The surface this binder covers on its target, a YbjN domain-containing protein from Corynebacterium, is made of several helices and neighbouring loops, including a stretch near the end of the chain. It mixes aromatic and aliphatic side chains with polar groups and charges of both signs.

The target sequence is: MRAINLARVATAFKNIGVETELDSNQLNIIQLRVPIAASVESGQLLVLAADWDLELDNTPELQRDLFFRINDFHRKYTRIKIAMDTENEHAVLSFFDVISCHPGLSDSLLELTLQSSLGGLIHAAYELSSQIPGADVSPAPTTEWGGV

The starting binder is an antibody Fv: VH: EVQLVESGPALVKPTQTLTLTCSFSGFSDSLDGVWVSWIRQPPGKALEWLALIDLDEGSPYITYSSSLKTRLTISKDTSKSQVVLTMTNMDPVDTATYYCARNGIDDEYFSFYIDLWGRGTLVTVSS VL: QPVLTQPPSASGTPGQRVTISCSGSSSNFGLYDMSWYQQVPGTAPKLLIYGNNFRPSGVPDRFSGSKSATSASLAISGLQSEDEADYYCAATDFVEYYKTVFGGGTKLTVL

A model of the two together, with the target as the first chain:
């Protein structure tokens, strides 16, 4: 098994048809309204992450509601981690998946891993953003999706 | 036993509004994370997805087929275990078997797919 | 507005391997989550493959799925007479928030 590195991740994204741009030491997925970024830490950790600004004032009331919704999500789903930033002026949710890849992954398993991680992050963003009272911002363009 | 049963008129005249009801049963105590789709199939033709609604408590997420969006409305009444689809301005080309279906999501692989189909109900649009 | 293209028909003899293709026209095809459905004439469809290549419980392991950047495939090994049916691919576009598109379907004939 070969260790994971960013070049292998970029090739795997290309092979599954996901367009990325290199920015510093991460790959940004440019097909999404909120870019998901992929990085490799120490050749052993594959990290996919996004920050989503809800564009709502970060009031104590909103923070309490978000806390319960994030907790409920984690009780149902164990893989994707969601955290909120309590110090920003706006409510910001951080979504991430950290995958231990020791001692490495085959190319086919890396491709599968990237696909499932993307699916999980997009689903988590949907689950939280679509169910938050007063939030009408989604991780993807809303004009084509569910024009309610 | 988990079931989805479609009901509605077998015959609709052109320009009328179709109302279809999906009655579901045997689901768990919580409907959180449960989704319902409507799909249609004209006789001898391909499947066409129409609409999706979640069954979570509160305001639902709803999405429609882009080509039919202006004609479709989907709603739920979870206290009656029902999902309702309306389609305005029916035309003979809308003659089809209409299915309601449950969408599943796989937590491990985060896949979204149709895991259970109703039997379907044939709706004929004819004068 | 993805379009999924399937061959209108396929055929094989018992015991053969048959592959049914599903090609996408969208640049976002890599983000789609693919599923496959079998429909015996006169019945509702049933799920064969989800998540590009996973089988639900009760689906024989002679059915398999795969996906590349622009296409997906359903393979049926050890073809049997009861496999004669219509087969549909479907894509769920996570970018467009769970919208689903079906392919045109493939009629499989077992000779």
């Amino acid at each position: 098994m070969r260790a994971i590195n960013l070049a292998r991740v970029a090739t795997a994204f290309k092979n599954i048809g996901v367009e990325t741009e290199l920015d510093s030491n991460q790959l940004n997925i440019i097909q999404l309204r909120v870019p998901i970024a992929a990085s490799v830490e120490s050749g052993q950790l594959l990290v996919l992450a996004a920050d989503w600004d809800l564009e709502l004032d970060n009031t104590p009331e909103l923070q309490r509601d978000l806390f319960f919704r994030i907790n409920d999500f984690h009780r149902k789903y164990t893989r994707i981690k969601i955290a909120m930033d309590t110090e920003n002026e706006h409510a910001v949710l951080s979504f991430f998946d950290v995958i231990s890849c020791h001692p490495g992954l085959s190319d086919s398993l890396l491709e599968l891993t990237l696909q499932s991680s993307l699916g999980g992050l997009i689903h988590a963003a949907y689950e939280l953003s679509s169910q938050i009272p007063g939030a009408d911002v989604s991780p993807a363009p809303t004009t084509e999706w569910g024009g309610v | 036993e988990v079931q989805l049963v479609e009901s509605g008129p077998a015959l609709v005249k052109p320009t009328q509004t179709l109302t279809l009801t999906c009655s579901f049963s045997g689901f768990s105590d919580s409907l959180d994370g449960v989704w319902v789709s409507w799909i249609r199939q004209p006789p001898g033709k391909a499947l066409e997805w129409l609409a999706l609604i979640d069954l979570d408590e509160g305001s639902p997420y709803i999405t429609y087929s882009s080509s039919l969006k202006t004609r479709l409305t989907i709603s739920k009444d979870t206290s009656k275990s029902q999902v309702v689809l309306t389609m305005t301005n029916m035309d003979p080309v809308d003659t089809a078997t209409y299915y309601c279906a449950r969408n599943g999501i796989d937590d491990e692989y985060f896949s979204f797919y149709i895991d259970l189909w109703g039997r379907g109900t044939l709706v004929t649009v004819s004068s | 507005q993805p379009v999924l293209t399937q061959p209108p028909s396929a055929s094989g003899t018992p015991g053969q391997r048959v592959t049914i293709s599903c090609s996408g026209s969208s640049s976002n095809f890599g983000l789609y989550d693919m599923s496959w459905y079998q429909q015996v004439p006169g019945t509702a469809p049933k799920l064969l493959i989800y998540g590009n290549n996973f089988r639900p419980s009760g689906v024989p392991d002679r059915f398999s799925g795969s996906k590349s950047a622009t296409s997906a495939s359903l393979a049926i090994s050890g073809l049997q007479s009861e496999d004669e049916a219509d087969y549909y691919c479907a894509a769920t576009d996570f970018v467009e928030y769970y919208k689903t598109v079906f392919g045109g379907g493939t009629k499989l004939t077992v000779l």

All structures and binding outcomes here come from computation, not from measurement. Residues are numbered sequentially along each chain, not by an antibody scheme. Binder residues are marked heavy or light, and unmarked ones belong to the target. Each variant is compared with the template, the best design so far. The first template is the starting design, which the modelling cannot place on the target with confidence.

The first variant has serine in place of heavy Ile105 and proline in place of heavy Asp107, both in CDR-H3, with phenylalanine in place of light Tyr97 in CDR-L3. For binding to the target, the combination is predicted to be detrimental. The edits remove a hydrophobic side chain, a charge and a hydroxyl, but neither design has a dependable pose, so contacts cannot explain the result.

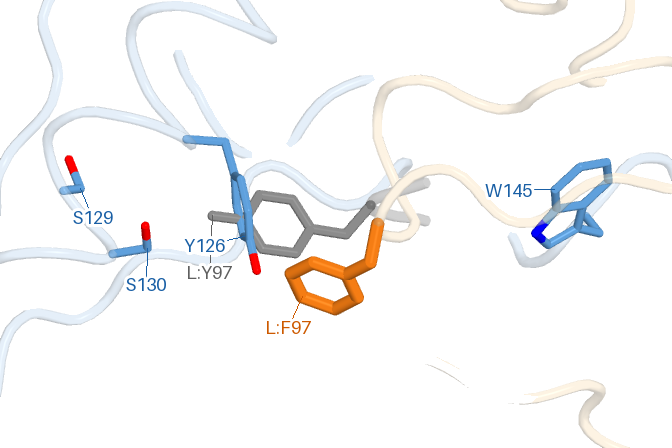
Phenylalanine in place of light Tyr97 near target Tyr126, Ser130 and Trp145, with the old side chain gray, the new one orange and the target's residues blue. Throughout, dashed lines are the polar contacts of just the one model drawn; the text follows the consensus of the predictions, so the two can differ.

The next has tyrosine in place of heavy Trp35 in CDR-H1, leucine in place of heavy Asp107 and tryptophan in place of light Tyr97. Computationally, this binder compares unfavorably with the template. Its placement is still uncertain, and the two changes of ring size cannot be separated from the loss of charge.

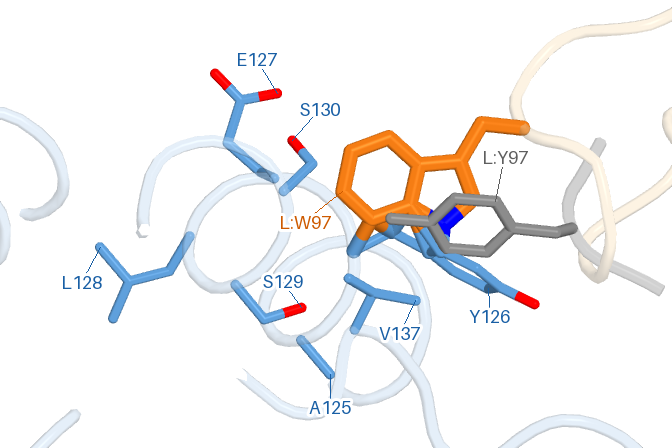
Tryptophan in place of light Tyr97, with target Tyr126, Glu127, Ser130 and Val137.

In this binder, phenylalanine in place of light Glu96 in CDR-L3 is expected to reduce binding. Trading the acid for an aromatic ring does not settle the Fv on the target, and there are no reliable contacts to interpret.

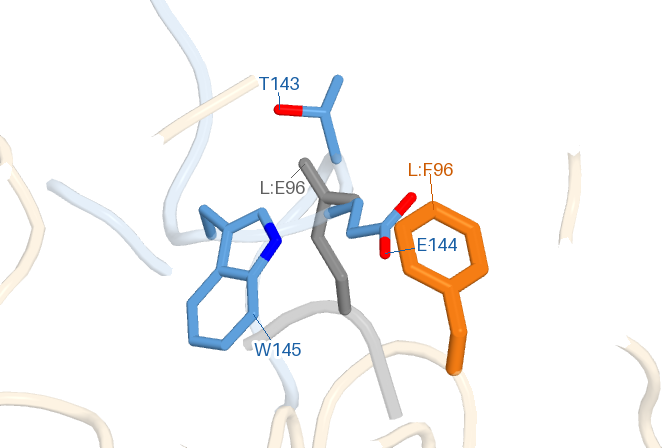
Phenylalanine in place of light Glu96, beside target Thr143, Glu144 and Trp145.

Another variant has threonine in place of light Gly30 in CDR-L1, lysine in place of light Asn52 in CDR-L2 and serine in place of light Tyr97. The set is predicted to be detrimental to binding. The pose remains unresolved and no single edit can be blamed, so the starting design stays the template.

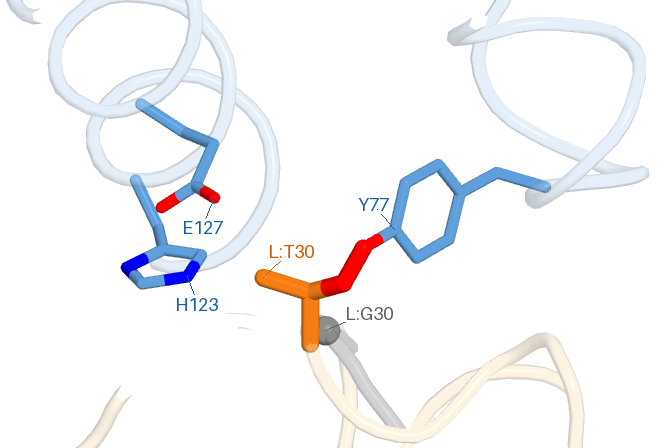
Threonine in place of light Gly30, with the old binder laid onto the new pose and target Tyr77, His123 and Glu127 drawn.

The binder carrying leucine in place of heavy Gly58 in CDR-H2 is computed to bind more favorably than the template. A defined pose now appears, in which the leucine grazes Arg69, Asp72 and Gln131. Such light contact hardly explains the gain. Replacing a flexible glycine may also steady the loop, and leucine can lean on the carbon stretches of long polar side chains. This variant becomes the template.

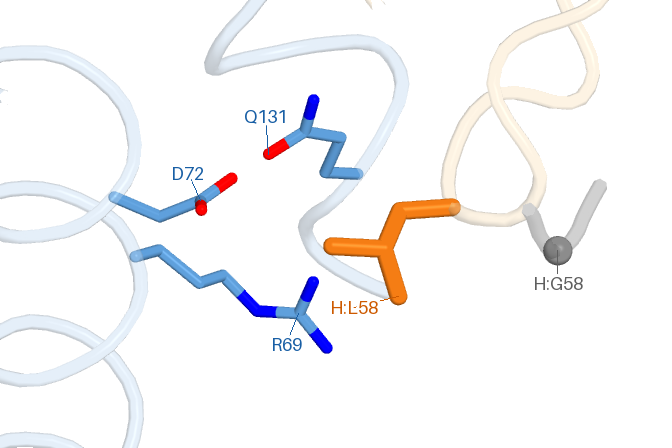
Leucine in place of heavy Gly58, with the old binder laid onto the new pose, near target Arg69, Asp72 and Gln131.

Asparagine in place of heavy Pro60 in CDR-H2, alanine in place of heavy Phe110 in CDR-H3 and tyrosine in place of light Asn28 in CDR-L1 together reduce predicted binding sharply. The pose becomes uncertain again. In the template, heavy Pro60 just reaches Ser130, light Asn28 hydrogen-bonds to Gln31, and heavy Phe110 lies against Arg79, Ile80, Gly119, Gly120 and His123. Glycines leave room for a ring to sit close to a helix, and alanine cannot fill that space. The missing ring is thus a likely cause, though the variant does not isolate it.

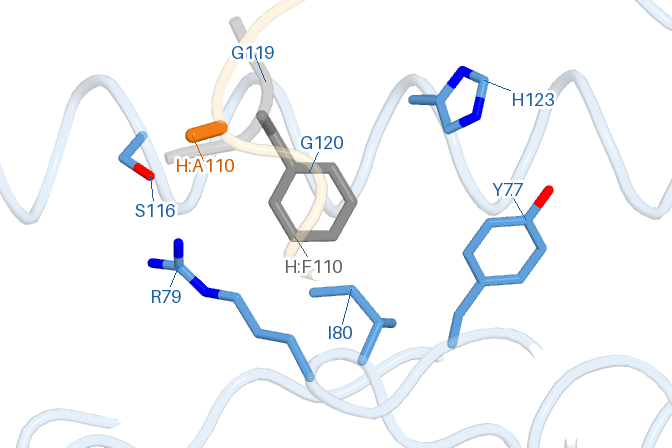
Alanine in place of heavy Phe110, among target Arg79, Ile80, Gly119, Gly120 and His123.

For binding to the target, tyrosine in place of light Gly30 is predicted to be strongly detrimental. The glycine makes glancing contact with Ile16, Gly17 and Gln115, whereas the tyrosine variant cannot be placed reliably. The loop may pass too close to the target for a side chain, or need a backbone shape that favors glycine. Either reading is compatible with the earlier threonine variant.

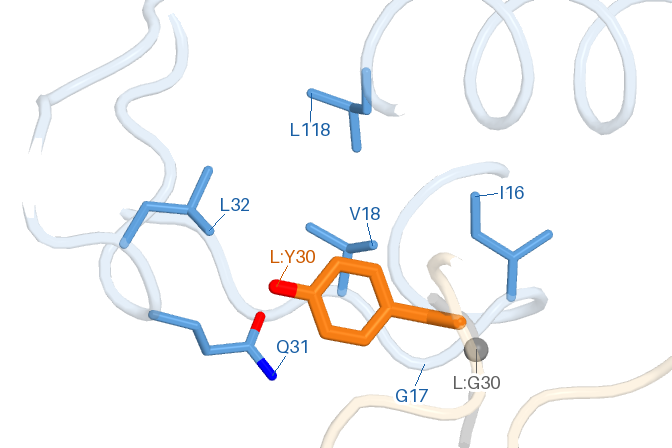
Tyrosine in place of light Gly30, near target Ile16, Gly17, Val18 and Leu32.

With threonine in place of heavy Leu58, the binder compares unfavorably with the template in the computation. The leucine's light touch on Arg69, Asp72 and Gln131 gives way to no consistent contact, and a new backbone hydrogen bond between light Ala69 and Asn15 does not compensate. Since leucine outranks both glycine and threonine, its nonpolar reach probably matters beyond any stiffening of the loop.

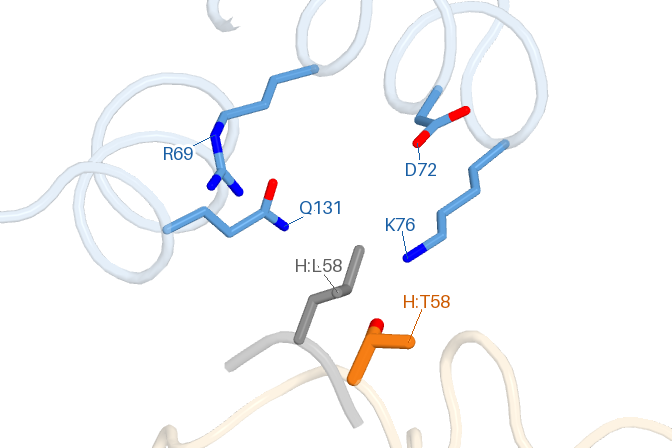
Threonine in place of heavy Leu58, with target Arg69, Asp72, Lys76 and Gln131.

In this binder, tyrosine in place of heavy Gly33 in CDR-H1 boosts predicted binding. Where glycine only brushes Tyr77, the ring rests against both Tyr77 and Lys76, and heavy Trp35 gains packing on His123. An aromatic neighbour and a lysine's long carbon chain both suit a flat ring. That packing appears to outweigh the loss of heavy Asp107's hydrogen bonds to Thr78 and light Ala69's contact with Ile16. The edit is carried forward.

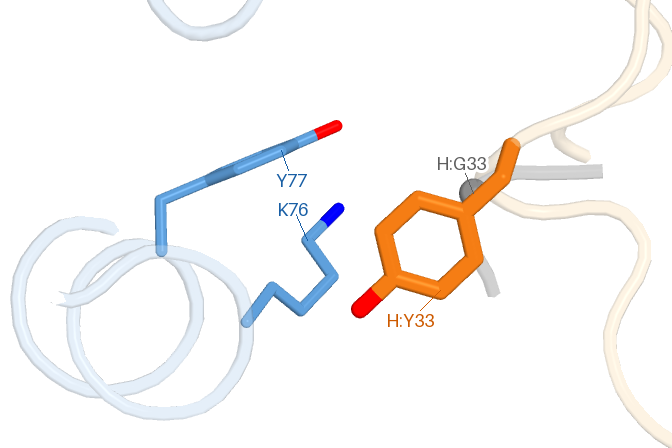
Tyrosine in place of heavy Gly33, beside target Lys76 and Tyr77.

Valine in place of light Lys99 in CDR-L3 is predicted to be detrimental to binding. The lysine lies against Trp145, while valine keeps no regular contact with the target. Lysine can lay its methylene groups along an indole ring, and valine is probably too short to do the same.

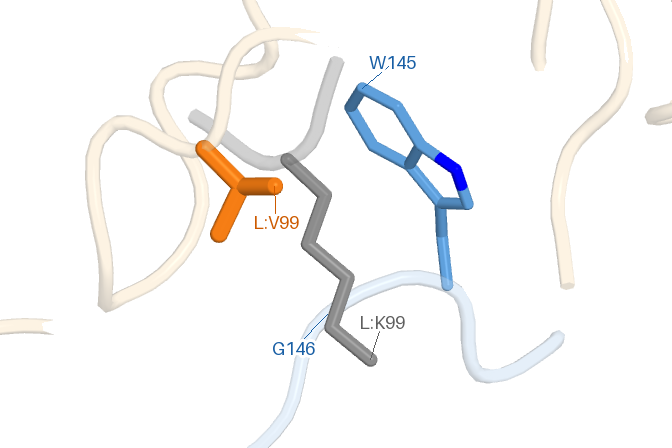
Valine in place of light Lys99, near target Trp145 and Gly146.

Computationally, the binder carrying serine in place of heavy Asp56 in CDR-H2 fares worse than the template. The aspartate sits close to the like charge of Glu127, but it also hydrogen-bonds to Gln131. Serine removes the repulsion and the bond alike, leaving no lasting contact. The acid's interactions seem to be worth more than the nearby charge costs.

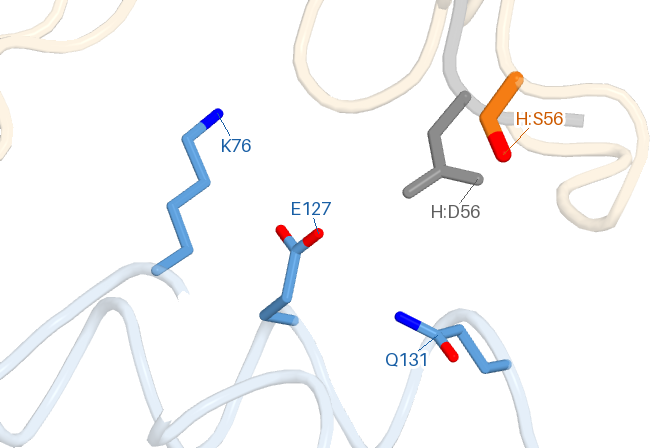
Serine in place of heavy Asp56, with target Lys76, Glu127 and Gln131.

Methionine in place of light Tyr98 in CDR-L3 greatly reduces modelled binding. The tyrosine hydrogen-bonds to His123 and packs against Tyr126, whereas methionine merely skims His123. Light Ala69 regains its contact with Ile16, to little avail. This spot seems to need a rigid ring with a polar tip, although the edit removes both features and cannot rank them.

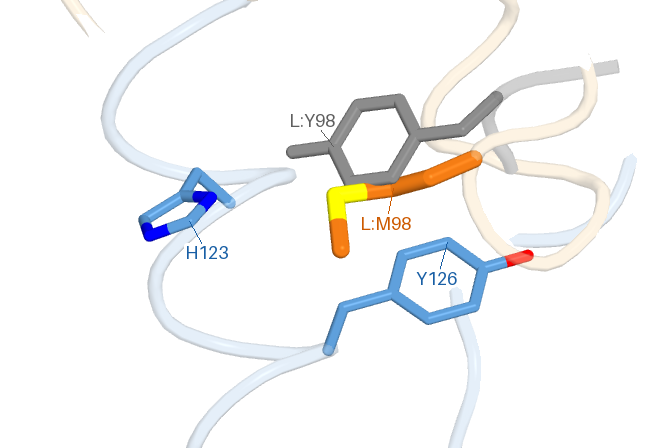
Methionine in place of light Tyr98, next to target His123 and Tyr126.

For binding to the target, proline in place of light Lys99 is expected to be detrimental. The contact with Trp145 disappears and the pose shifts. Heavy Tyr33 gains a hydrogen bond to the backbone of Arg75, and heavy Asp107 bonds to Thr78 again. However, packing is lost between heavy Tyr33 and Tyr77, heavy Ile105 and His123, and heavy Phe110 and Gly119. Proline lacks lysine's reach, and its constrained backbone may add to the disturbance.

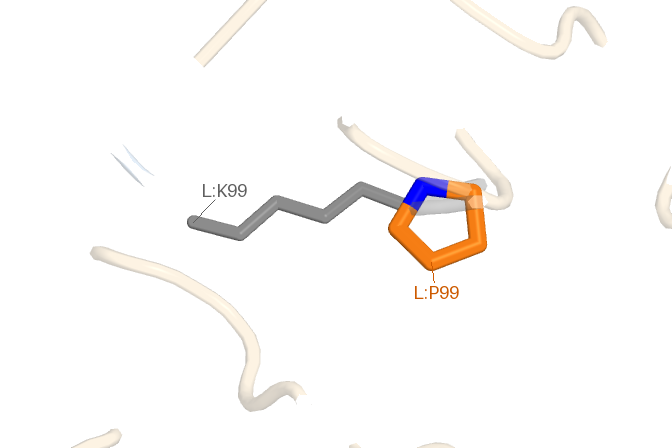
Proline in place of light Lys99, with the old binder laid onto the new pose and no target residue close enough to draw.

The binder with isoleucine in place of light Lys99 is computed to bind less favorably than the template. It too loses Trp145, and heavy Tyr109 comes off Leu112. New polar links from heavy Asp32 to Lys76, heavy Tyr61 to Ser129 and heavy Asp107 to Thr78 do not make up the difference. Valine, proline and isoleucine all miss the tryptophan, suggesting that lysine's length, and perhaps its charge, counts for more here than hydrophobicity.

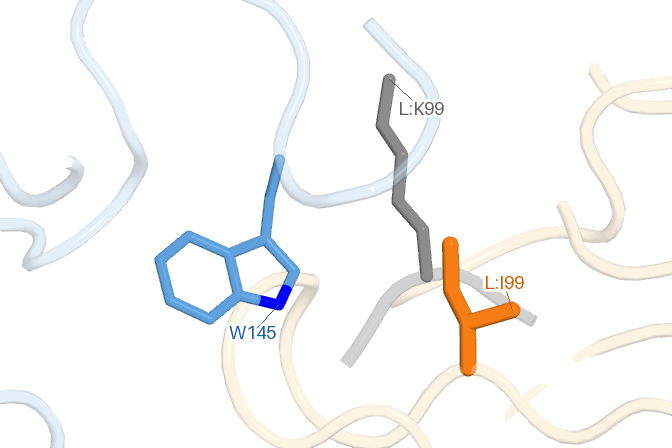
Isoleucine in place of light Lys99, near target Trp145.

Proline in place of heavy Asp107, aspartate in place of heavy Glu108 and arginine in place of light Glu96 together boost predicted binding. The heavy edits, both in CDR-H3, preserve existing contacts: position 107 still packs on Tyr77, and position 108 keeps its backbone hydrogen bond to Arg79. Light Arg96 retains the glutamate's packing on Trp145 and adds packing on Pro141 and a salt bridge to Glu144.

The pose shifts, bringing light Leu31 and light Val95 against Trp145 and letting light Lys67, a framework residue, hydrogen-bond to Gln115. Heavy Tyr109 loses its packing on Leu112 and Ser116. Charge reversal beside an acidic residue is an appealing explanation for the gain, but the arginine is not tested alone. All three edits enter the template.

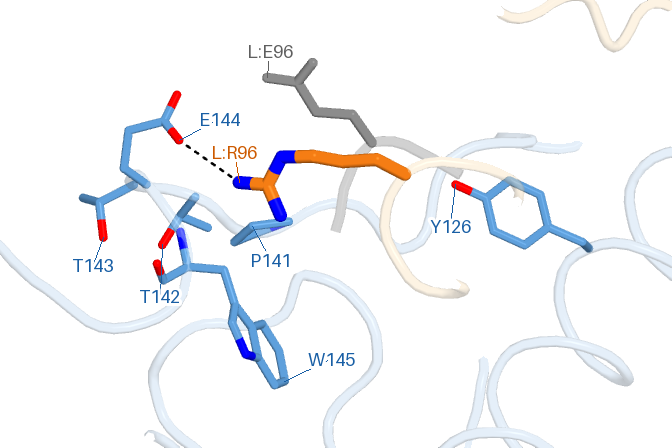
Arginine in place of light Glu96, with target Pro141, Glu144 and Trp145.

Alanine in place of light Val95 in CDR-L3 is predicted to be highly detrimental to binding. The backbone hydrogen bond to Tyr126 survives, but the packing against Pro141 and Trp145 goes. Light Phe94 also loses Leu118 and heavy Ile105 loses Tyr77, while heavy Asp32 gains packing on Lys76 and light Ala69 a backbone bond to Asn15. The valine's methyl groups probably fill a small hydrophobic niche that helps seat the Fv.

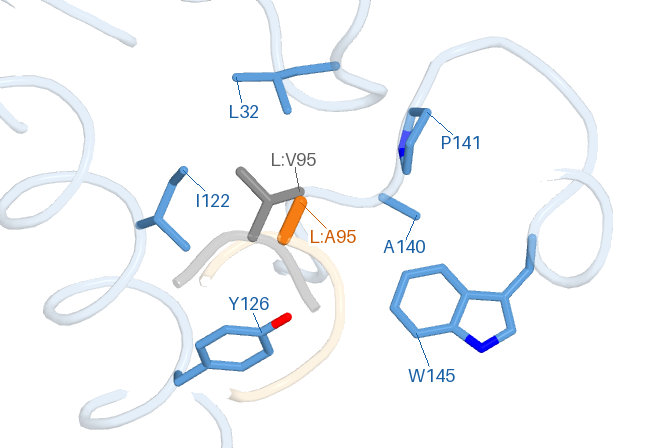
Alanine in place of light Val95, among target Ile122, Tyr126, Pro141 and Trp145.

With arginine in place of heavy Tyr61 in CDR-H2, leucine in place of heavy Tyr109 in CDR-H3 and phenylalanine in place of light Leu31 in CDR-L1, the binder is computed to bind comparably to the template. The arginine packs on Tyr126 and Ser130 as the tyrosine does. The leucine trades faint contact with Arg79 and Ser116 for packing on Leu112, and the phenylalanine keeps Val18 and Trp145 while adding Ile29 and Gln31.

Elsewhere, heavy Asp32 packs on Lys76 and heavy Asp56 forms a salt bridge with it, but heavy Asp54 approaches the like charge of Glu127. Light Val95 loses Pro141 and light Arg96 loses its salt bridge. Gains and losses plausibly cancel, and the template is unchanged.

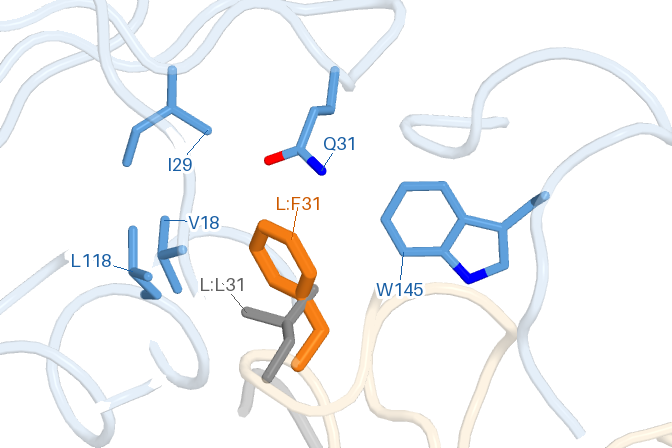
Phenylalanine in place of light Leu31, with the old binder laid onto the new pose, near target Val18, Ile29, Gln31 and Trp145.

The best design overall therefore carries heavy Tyr33, heavy Leu58, heavy Pro107, heavy Asp108 and light Arg96. It is predicted to bind far better than the start, with a confidently modelled interface.

Its sequence is: VH: EVQLVESGPALVKPTQTLTLTCSFSGFSDSLDYVWVSWIRQPPGKALEWLALIDLDELSPYITYSSSLKTRLTISKDTSKSQVVLTMTNMDPVDTATYYCARNGIDPDYFSFYIDLWGRGTLVTVSS VL: QPVLTQPPSASGTPGQRVTISCSGSSSNFGLYDMSWYQQVPGTAPKLLIYGNNFRPSGVPDRFSGSKSATSASLAISGLQSEDEADYYCAATDFVRYYKTVFGGGTKLTVL

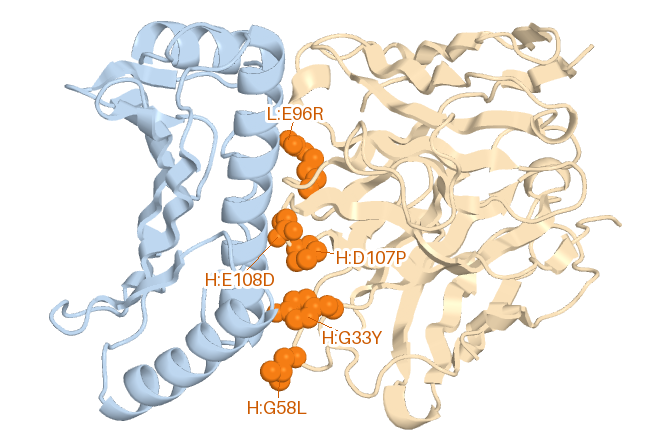
The final complex, with the target pale blue, the binder pale orange and the side chains that differ from the start as orange spheres.

On this target, the predictions favor aromatic and hydrophobic packing along the helix bearing Gly119, His123 and Tyr126. Heavy Phe110 covers the glycines, heavy Trp35 and heavy Ile105 meet His123, and light Phe94 lies against Leu118 and Ile122. The firmest evidence here is for a hydrogen-bonding ring at light 98. Beside this helix, Lys76 and Tyr77 favor tyrosine at heavy 33, and Gln131 a leucine at heavy 58.

Around Pro141, Glu144 and Trp145, the predictions favor valine at light 95 and, less certainly, arginine at light 96. Lysine at light 99 and aspartate at heavy 56 also outrank their tested replacements, although their respective contacts with Trp145 and Gln131 are not evident in the final model. They disfavor bulk at light 30, shrinking the side chains that pack, and assuming that a more hydrophobic residue or an extra hydrogen bond elsewhere will repay a lost contact.